Minibinder edits against Spirochaetales ZapA

The site on the cell division protein ZapA from Spirochaetales posed a problem of mixed chemistry. Its helices and loops set hydrophobic side chains among acids and bases, so a binder had to cover nonpolar surface while accommodating the charges beside it. The starting design, a helical minibinder of 90 residues, met it with helices 1 and 3 and a loop. All structures and binding outcomes here came from computation, and none was measured.

Target sequence: MGKLKIEMLGTSFTIQANEDNEYLEKLLGYYKRITDDVNKIDSIKNPLQTAILSGIMICDELYKEKQAKVAMENGEYVPVENDMDTLEIERRTQNMIDKIDKVL

Starting binder: NERERVAKEAKDYLIELLSILKENAESEEFIKAYKDIIKEIEEAEKTAKSDKELLRFYRDLILEADDEAISAIRHRRILEKFGGLLNANQ

Computed backbone of the complex, before any changes:
């Protein structure tokens, strides 16, 4: 049972989940990156708007990941979409870093 | 050798990340990041004294380019998908 203290967007609270702390911290870190990107939009000055749009961005990324998974299962090469899949880039970057670290 | 092979792959991937950043750069901030990383590549290739040192520079540059490319994609997505909604509140 993991615990996560969340301090962001003007609020602070703690959650518990049937996950370890390291996993929960990775989720929070990922969410914070998204909210930071949304906060770069000058017209968004309400933390609630930031949180809602961040959630929609996550839904968009999840939907695109599901589409990519279906295409791969059908034997299709998943081309880089015009919108680019940030989850795929993160995955490819980590793979390259791991390959580099093996030979350093 | 293996380090040379991986260094070539690392540079190729770094160039791919920079292409993604350039294609998605909608603001001067992202354009500047692209130019700054290009300068860092040139400096690293000029000053590296070994394949290991060069590979370490590529590693660091890949992480930087990854962050900038992902941020540029997200920023562009926000403008393309939600820009109309944000302006409509004006």
């Amino acid at each position: 049972m993991g615990k996560l203290k969340i301090e962001m967007l003007g609020t602070s609270f703690t959650i518990q989940a049937n996950e370890d702390n390291e996993y929960l911290e990775k989720l929070l870190g990922y969410y914070k990156r998204i909210t930071d990107d949304v906060n770069k939009i000058d017209s968004i000055k309400n933390p609630l708007q930031t949180a809602i749009l961040s959630g929609i961005m996550i839904c968009d990324e999840l939907y695109k990941e599901k589409q990519a998974k279906v295409a791969m299962e059908n034997g299709e090469y998943v081309p880089v979409e015009n919108d680019m899949d940030t989850l795929e880039i993160e995955r490819r970057t980590q793979n390259m870093i791991d390959k580099i670290d093996k030979v350093l | 050798n293996e380090r040379e092979r991986v260094a070539k792959e690392a540079k190729d991937y770094l160039i791919e990340l920079l292409s993604i950043l350039k294609e998605n750069a909608e603001s001067e901030e992202f354009i500047k990041a692209y130019k700054d990383i290009i300068k860092e590549i040139e400096e690293a290739e000029k000053t590296a004294k070994s394949d290991k040192e060069l590979l370490r520079f590529y590693r660091d540059l890949i992480l930087e380019a990854d962050d900038e490319a992902i941020s540029a994609i997200r920023h562009r997505r926000i403008l393309e998908k939600f820009g109309g909604l944000l302006n409509a509140n004006q």

Each variant was made from the best design so far, the incumbent, and compared with it. Edits always refer to binder residues.

Introduced into the starting binder, E9->V/K81->L was predicted to be neutral for binding. V9 in helix 1 still lay against target M96 but lacked the salt bridge to target K99. L81 in helix 3 likewise gave up a bridge to target D60, which binder R77 took over, perhaps in compensation.

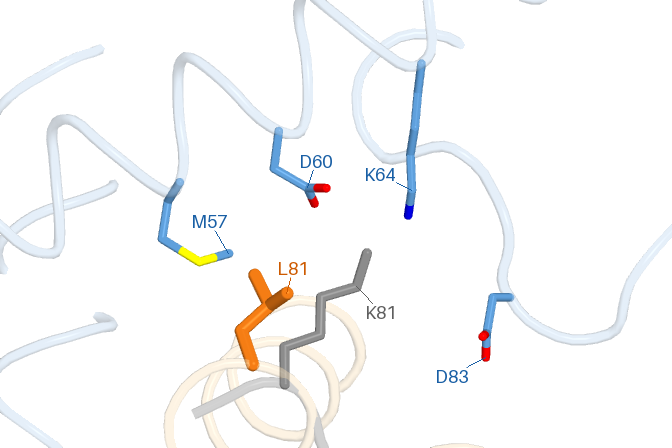
K81->L beside target M57, D60, K64 and D83, with the old side chain gray, the new one orange and target residues blue. Only one of the repeated predictions is pictured each time, with dashes for its possible hydrogen bonds; only those that persist from model to model count as bonds in the text.

The E9->Y/L55->P variant seemed, in the model, to bind about as strongly as the incumbent. Y9 kept the contact with target M96, while P55 in helix 3 only grazed target I100 and L104, which leucine had covered. Proline also tends to disturb helices, so the contacts did not explain this tolerance.

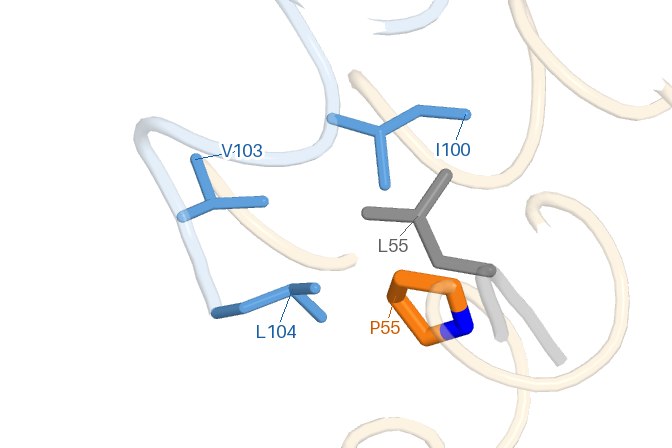
L55->P with target I100, V103 and L104.

The E29->Y variant was expected to bind as well as the incumbent. In helix 2, the ring rested on target K40, which glutamate had hardly reached, and neighboring binder residues engaged target K40 and D42. Helix 3 lost salt bridges to target R33 and D37, possibly cancelling that gain.

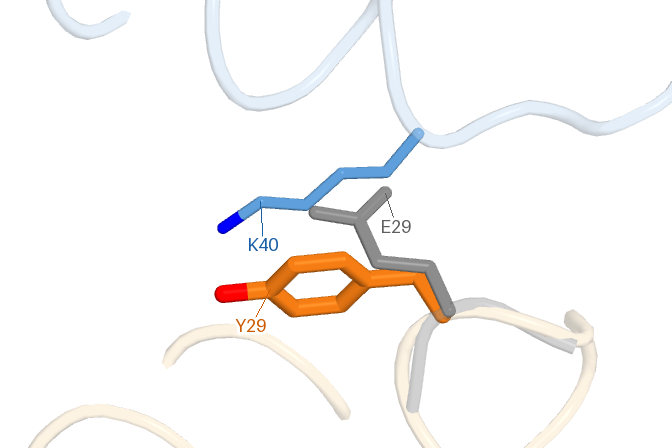
E29->Y beside target K40, with the old binder overlaid on the new pose.

A10->S/R77->Y looked binding-neutral in the prediction. S10 in helix 1 loosened the contact with target I100. In helix 3, Y77 exchanged arginine's contacts with target M57 and the backbone of target D83 and M84 for hydrogen bonds to target D60 and K64, apparently an even trade overall.

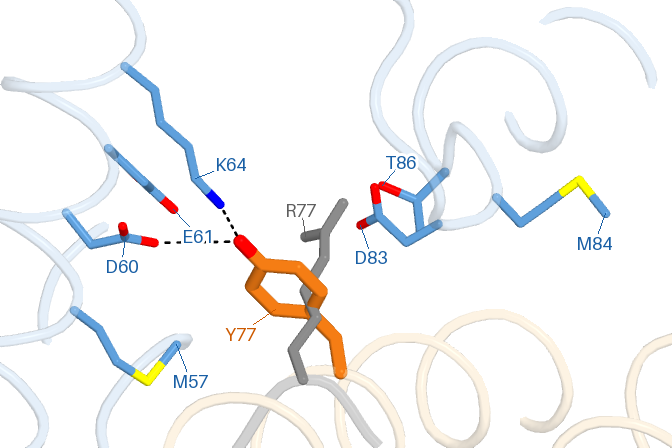
R77->Y among target M57, D60, K64, D83 and M84.

Introducing R3->L/I73->Y left predicted binding about the same. L3, near the start of helix 1, could not reproduce arginine's hydrogen bond to the backbone of target V103. The larger Y73 in helix 3 kept the contact with target T86 and spread onto target M84 and D85, which may have balanced the loss.

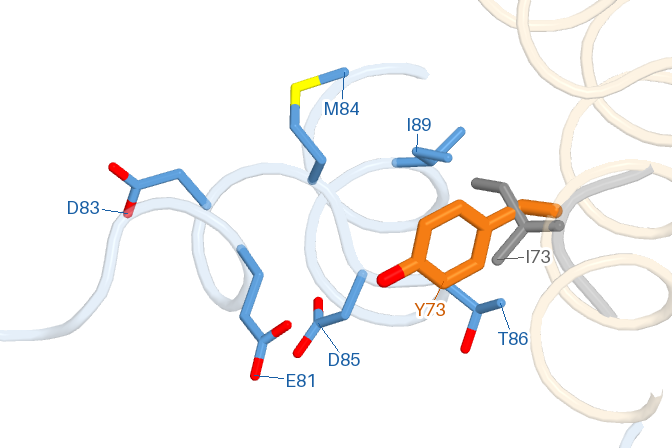
I73->Y with target M84, D85 and T86.

The E9->W/I73->N variant appeared to bind less strongly than the incumbent in the model. W9 touched target M96 without bridging to target K99, much as valine and tyrosine had. N73 traded packing on target T86 for a hydrogen bond to the backbone of target M84. That lost packing was the likelier cause, although tryptophan's bulk could not be excluded.

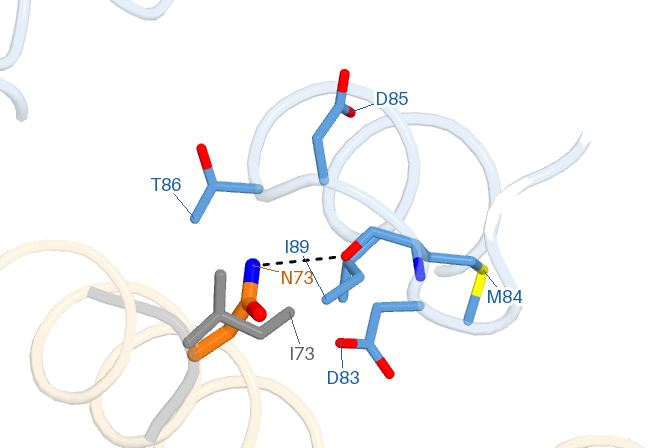
I73->N with target M84, D85 and T86.

The D66->K/F82->Y variant was predicted to bind more tightly and became the incumbent. In helix 3, D66 had hydrogen-bonded to target T93, whereas K66 lay along that residue and formed a salt bridge with target E90. Y82 stayed on target L53 and M57 but left target I56. Replacing an acid near a target glutamate made chemical sense, but neither edit was tested alone.

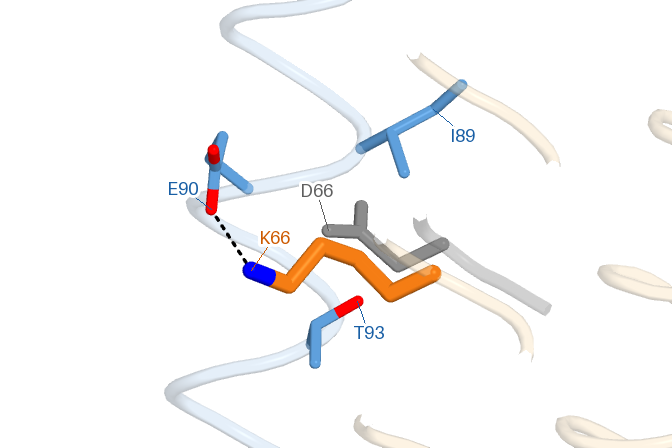
D66->K with target I89, E90 and T93.

For E28->R, the prediction was no real change in binding. Neither side chain at this helix 2 position made a lasting contact with the target, so the reversed charge presumably had nothing to act on.

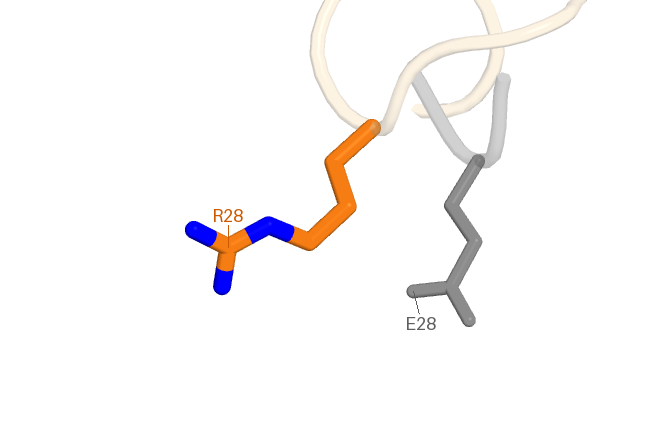
E28->R, with no target residue near enough to be drawn.

Introduced into the same binder, F30->H was also computed to be neutral. Both rings, in helix 2, only brushed target K40, probably too lightly for the added polarity to matter.

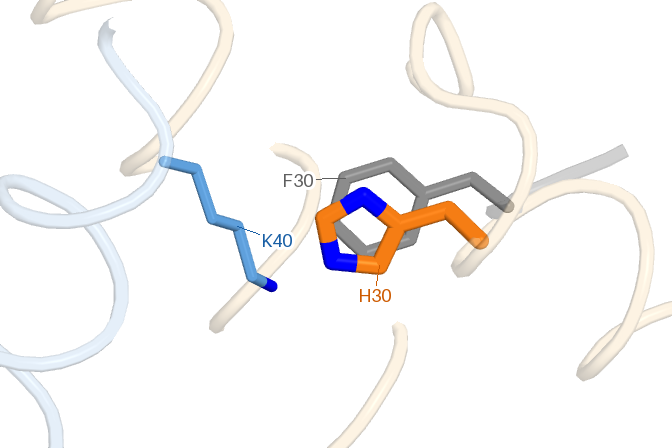
F30->H beside target K40.

The Y13->F/K66->A variant seemed to match the incumbent in modelled binding. F13 in helix 1 lost the hydroxyl's hydrogen bonds to target I89 and T93 but kept its ring against target R92, T93 and M96. A66 touched target T93 without bridging to target E90. This suggested that the earlier gain owed more to removing the aspartate, or to Y82, than to the new salt bridge.

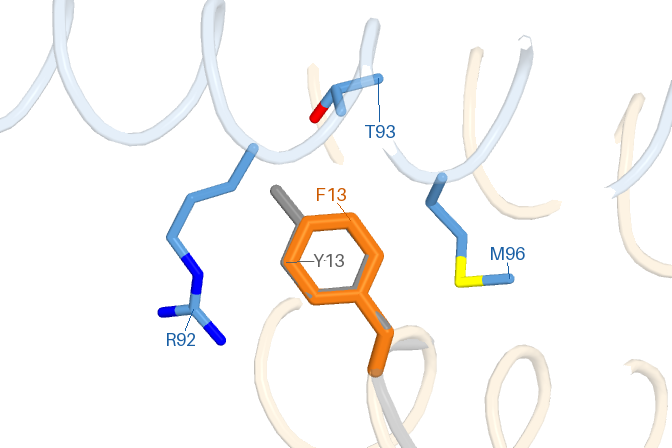
Y13->F with target R92, T93 and M96, the old binder overlaid on the new pose.

The E2->P/R56->K variant was expected to bind as well as the incumbent. P2, at the tip of helix 1, drew back from target V103, while K56 in helix 3 preserved both the positive charge and the contact with target L104. The contact lost was probably peripheral.

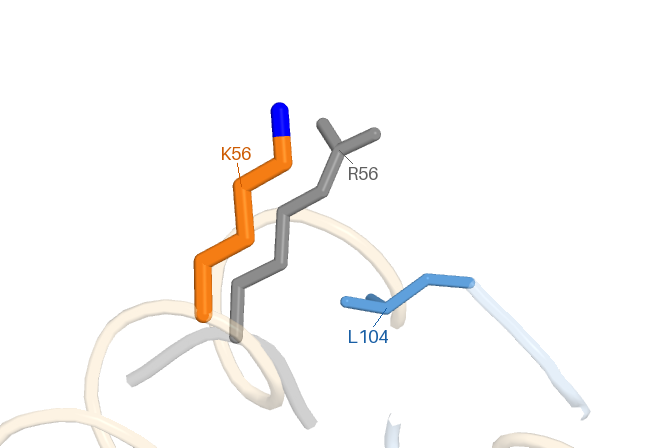
R56->K beside target L104.

H75->V improved predicted binding and was carried forward. Histidine in helix 3 had only skimmed target D37 and K40, whereas valine settled against D37. Binder S27 and E28 gained hydrogen bonds to target K40 and D42, and binder E29 came to rest on K40, although binder I78 left target V38. The smaller side chain may have let the start of helix 2 approach the target.

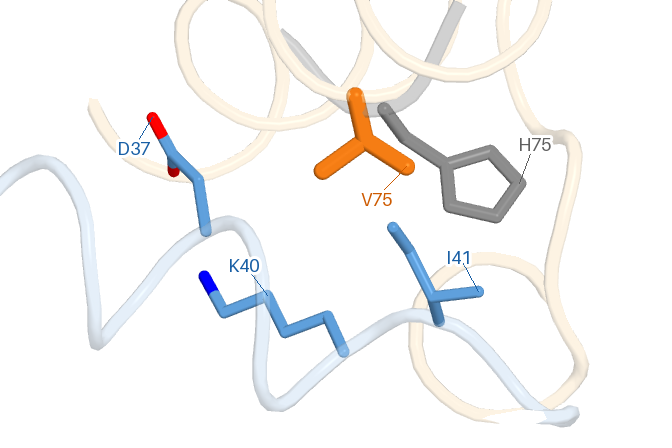
H75->V with target D37, K40 and I41.

Introduced into this new incumbent, R59->F/S71->Y was a predicted setback. F59 still covered target I97 and I100 but could not form arginine's salt bridge with target D101. Further along helix 3, Y71 leaned on target R33 and lost serine's hydrogen bonds to target D37 and K40. Either polar loss could have been responsible.

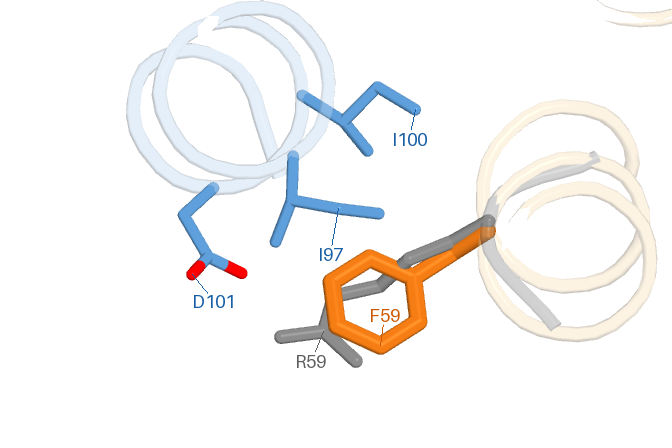
R59->F with target I97, I100 and D101, the old binder overlaid on the new pose.

The G84->L variant appeared, in the model, to bind about as strongly as the incumbent. Glycine in the loop after helix 3 had made no steady contact, and leucine only grazed target I41, S43 and L53. Binder L86 meanwhile lost its hold on target I41 and L53, so the extra hydrophobic bulk seemed to add little.

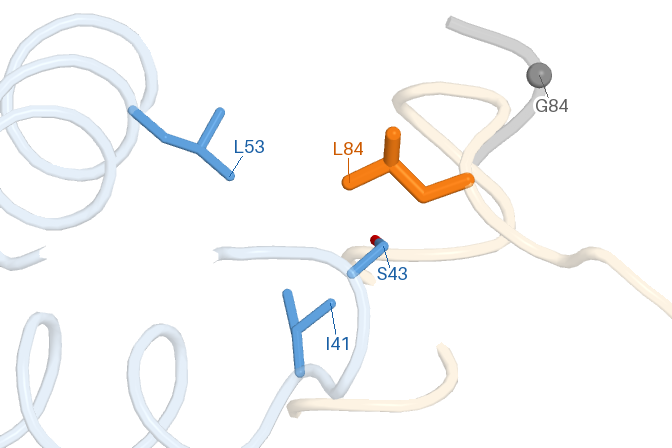
G84->L with target I41, S43 and L53, the old binder overlaid on the new pose.

The I73->H/K81->D variant was expected to bind less tightly than the incumbent. H73 shifted from target T86 to D85, and D81 lost the salt bridge to target D60. Both weaker variants at position 73 had thus given up packing on target T86, which the tolerated tyrosine had retained. An acid near target D60 might also have been unfavorable, and the two effects were not separated.

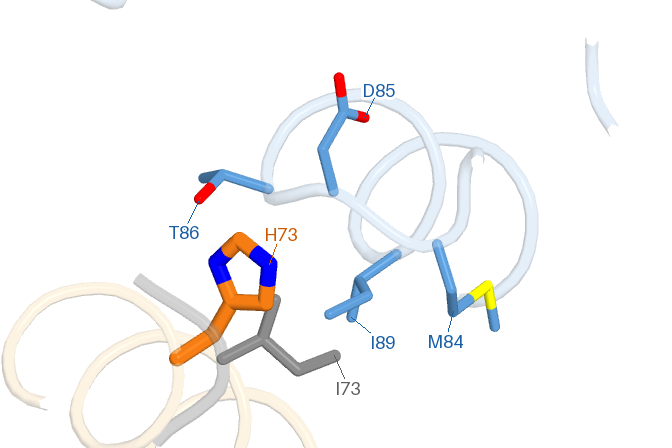
I73->H with target M84, D85, T86 and I89.

E29->Y, tried again on the current incumbent, helped predicted binding and was kept. Tyrosine lay against target K40, as glutamate now did, while binder E28 gained packing on target D42 and binder L86 left target I41 and L53. With helix 2 already at the interface, the ring may have covered the lysine's aliphatic stem better, although the contacts hardly explained why the same edit had been neutral before.

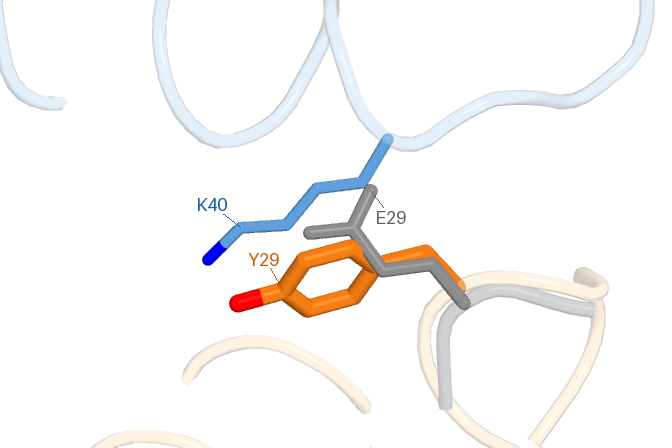
E29->Y beside target K40.

Introducing Y13->F/E28->R made no clear difference to predicted binding. F13 again kept the ring contacts and lost the hydrogen bonds. R28 preserved the backbone hydrogen bond to target D42 and turned a like-charge pairing with it into a salt bridge. Solvent exposure may have limited the value of that bridge.

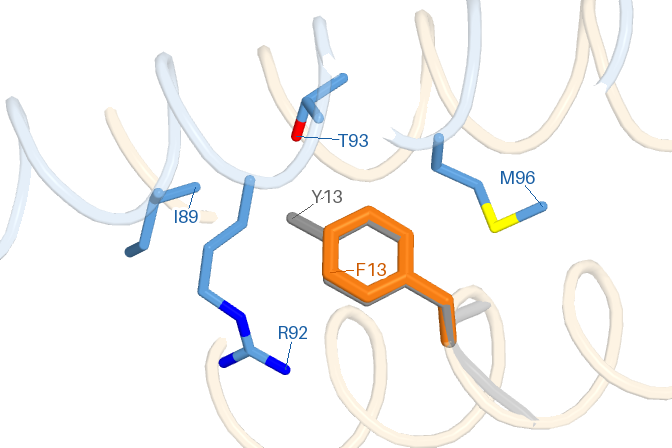
Y13->F with target I89, R92, T93 and M96.

The Y13->F/D67->E variant seemed about equal to the incumbent in computed binding. F13 still rested on target R92, T93 and M96 without hydrogen bonds. In helix 3, D67 had lacked a steady partner, and the longer E67 brought its negative charge near target E90, at no evident cost to the variant.

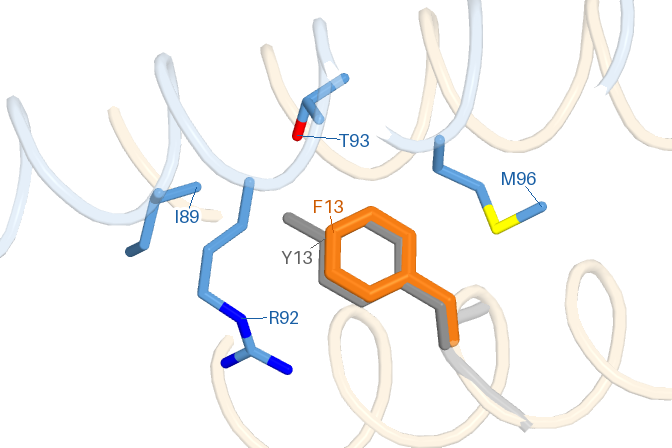
Y13->F against target I89, R92, T93 and M96.

The E28->R/R74->N variant was expected to bind as well as the incumbent. R28 again bridged to target D42. In helix 3, R74 had paired with target D37 while lying close to the positive target R33. N74 kept only a hydrogen bond to D37, so shedding the repulsion may have offset the lost salt bridge and packing.

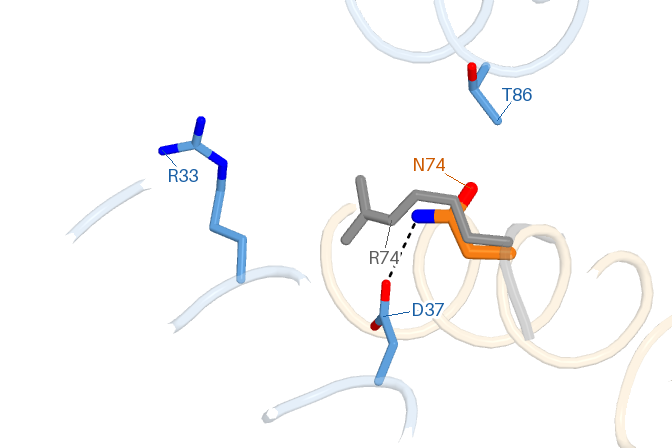
R74->N with target R33, D37 and T86.

The best design overall carried E29->Y/D66->K/H75->V/F82->Y. It had a confidently modelled interface and was predicted to bind far better than the starting binder.

Final binder: NERERVAKEAKDYLIELLSILKENAESEYFIKAYKDIIKEIEEAEKTAKSDKELLRFYRDLILEAKDEAISAIRVRRILEKYGGLLNANQ

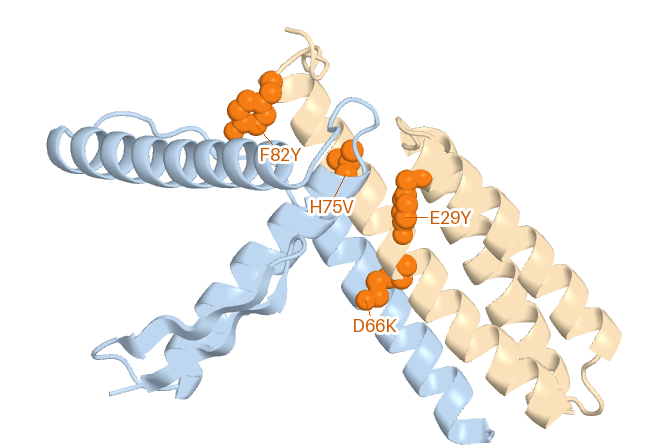
The final complex, with the target pale blue, the binder pale orange and side chains that differ from the start as orange spheres.

The predictions favored a binder that covered the target helix from T86 to L104 with nonpolar side chains, as binder V6, A10, L55, L63, I70 and I73 did, although some thinning at positions 10 and 55 was tolerated. Position 13 supplied an aromatic ring whose hydroxyl appeared optional, and position 73 seemed to need a side chain that packed on target T86. Around target D37 to D42, the models favored a compact valine at binder position 75 and, in that setting, tyrosine at 29. Lysine at 66, facing target E90, and tyrosine at 82, which finished against target M57 and hydrogen-bonded to target D60, were favored as a pair.

The predictions argued for keeping binder R59 opposite target D101 and a small hydrogen-bonding residue at 71, and against asparagine or histidine at 73 or an acid at 81, though all of this rested on paired edits. Salt bridges from binder positions 9, 28, 66 and 74 could come or go without a clear change in predicted binding, so close fit appeared a better guide than adding charge pairs.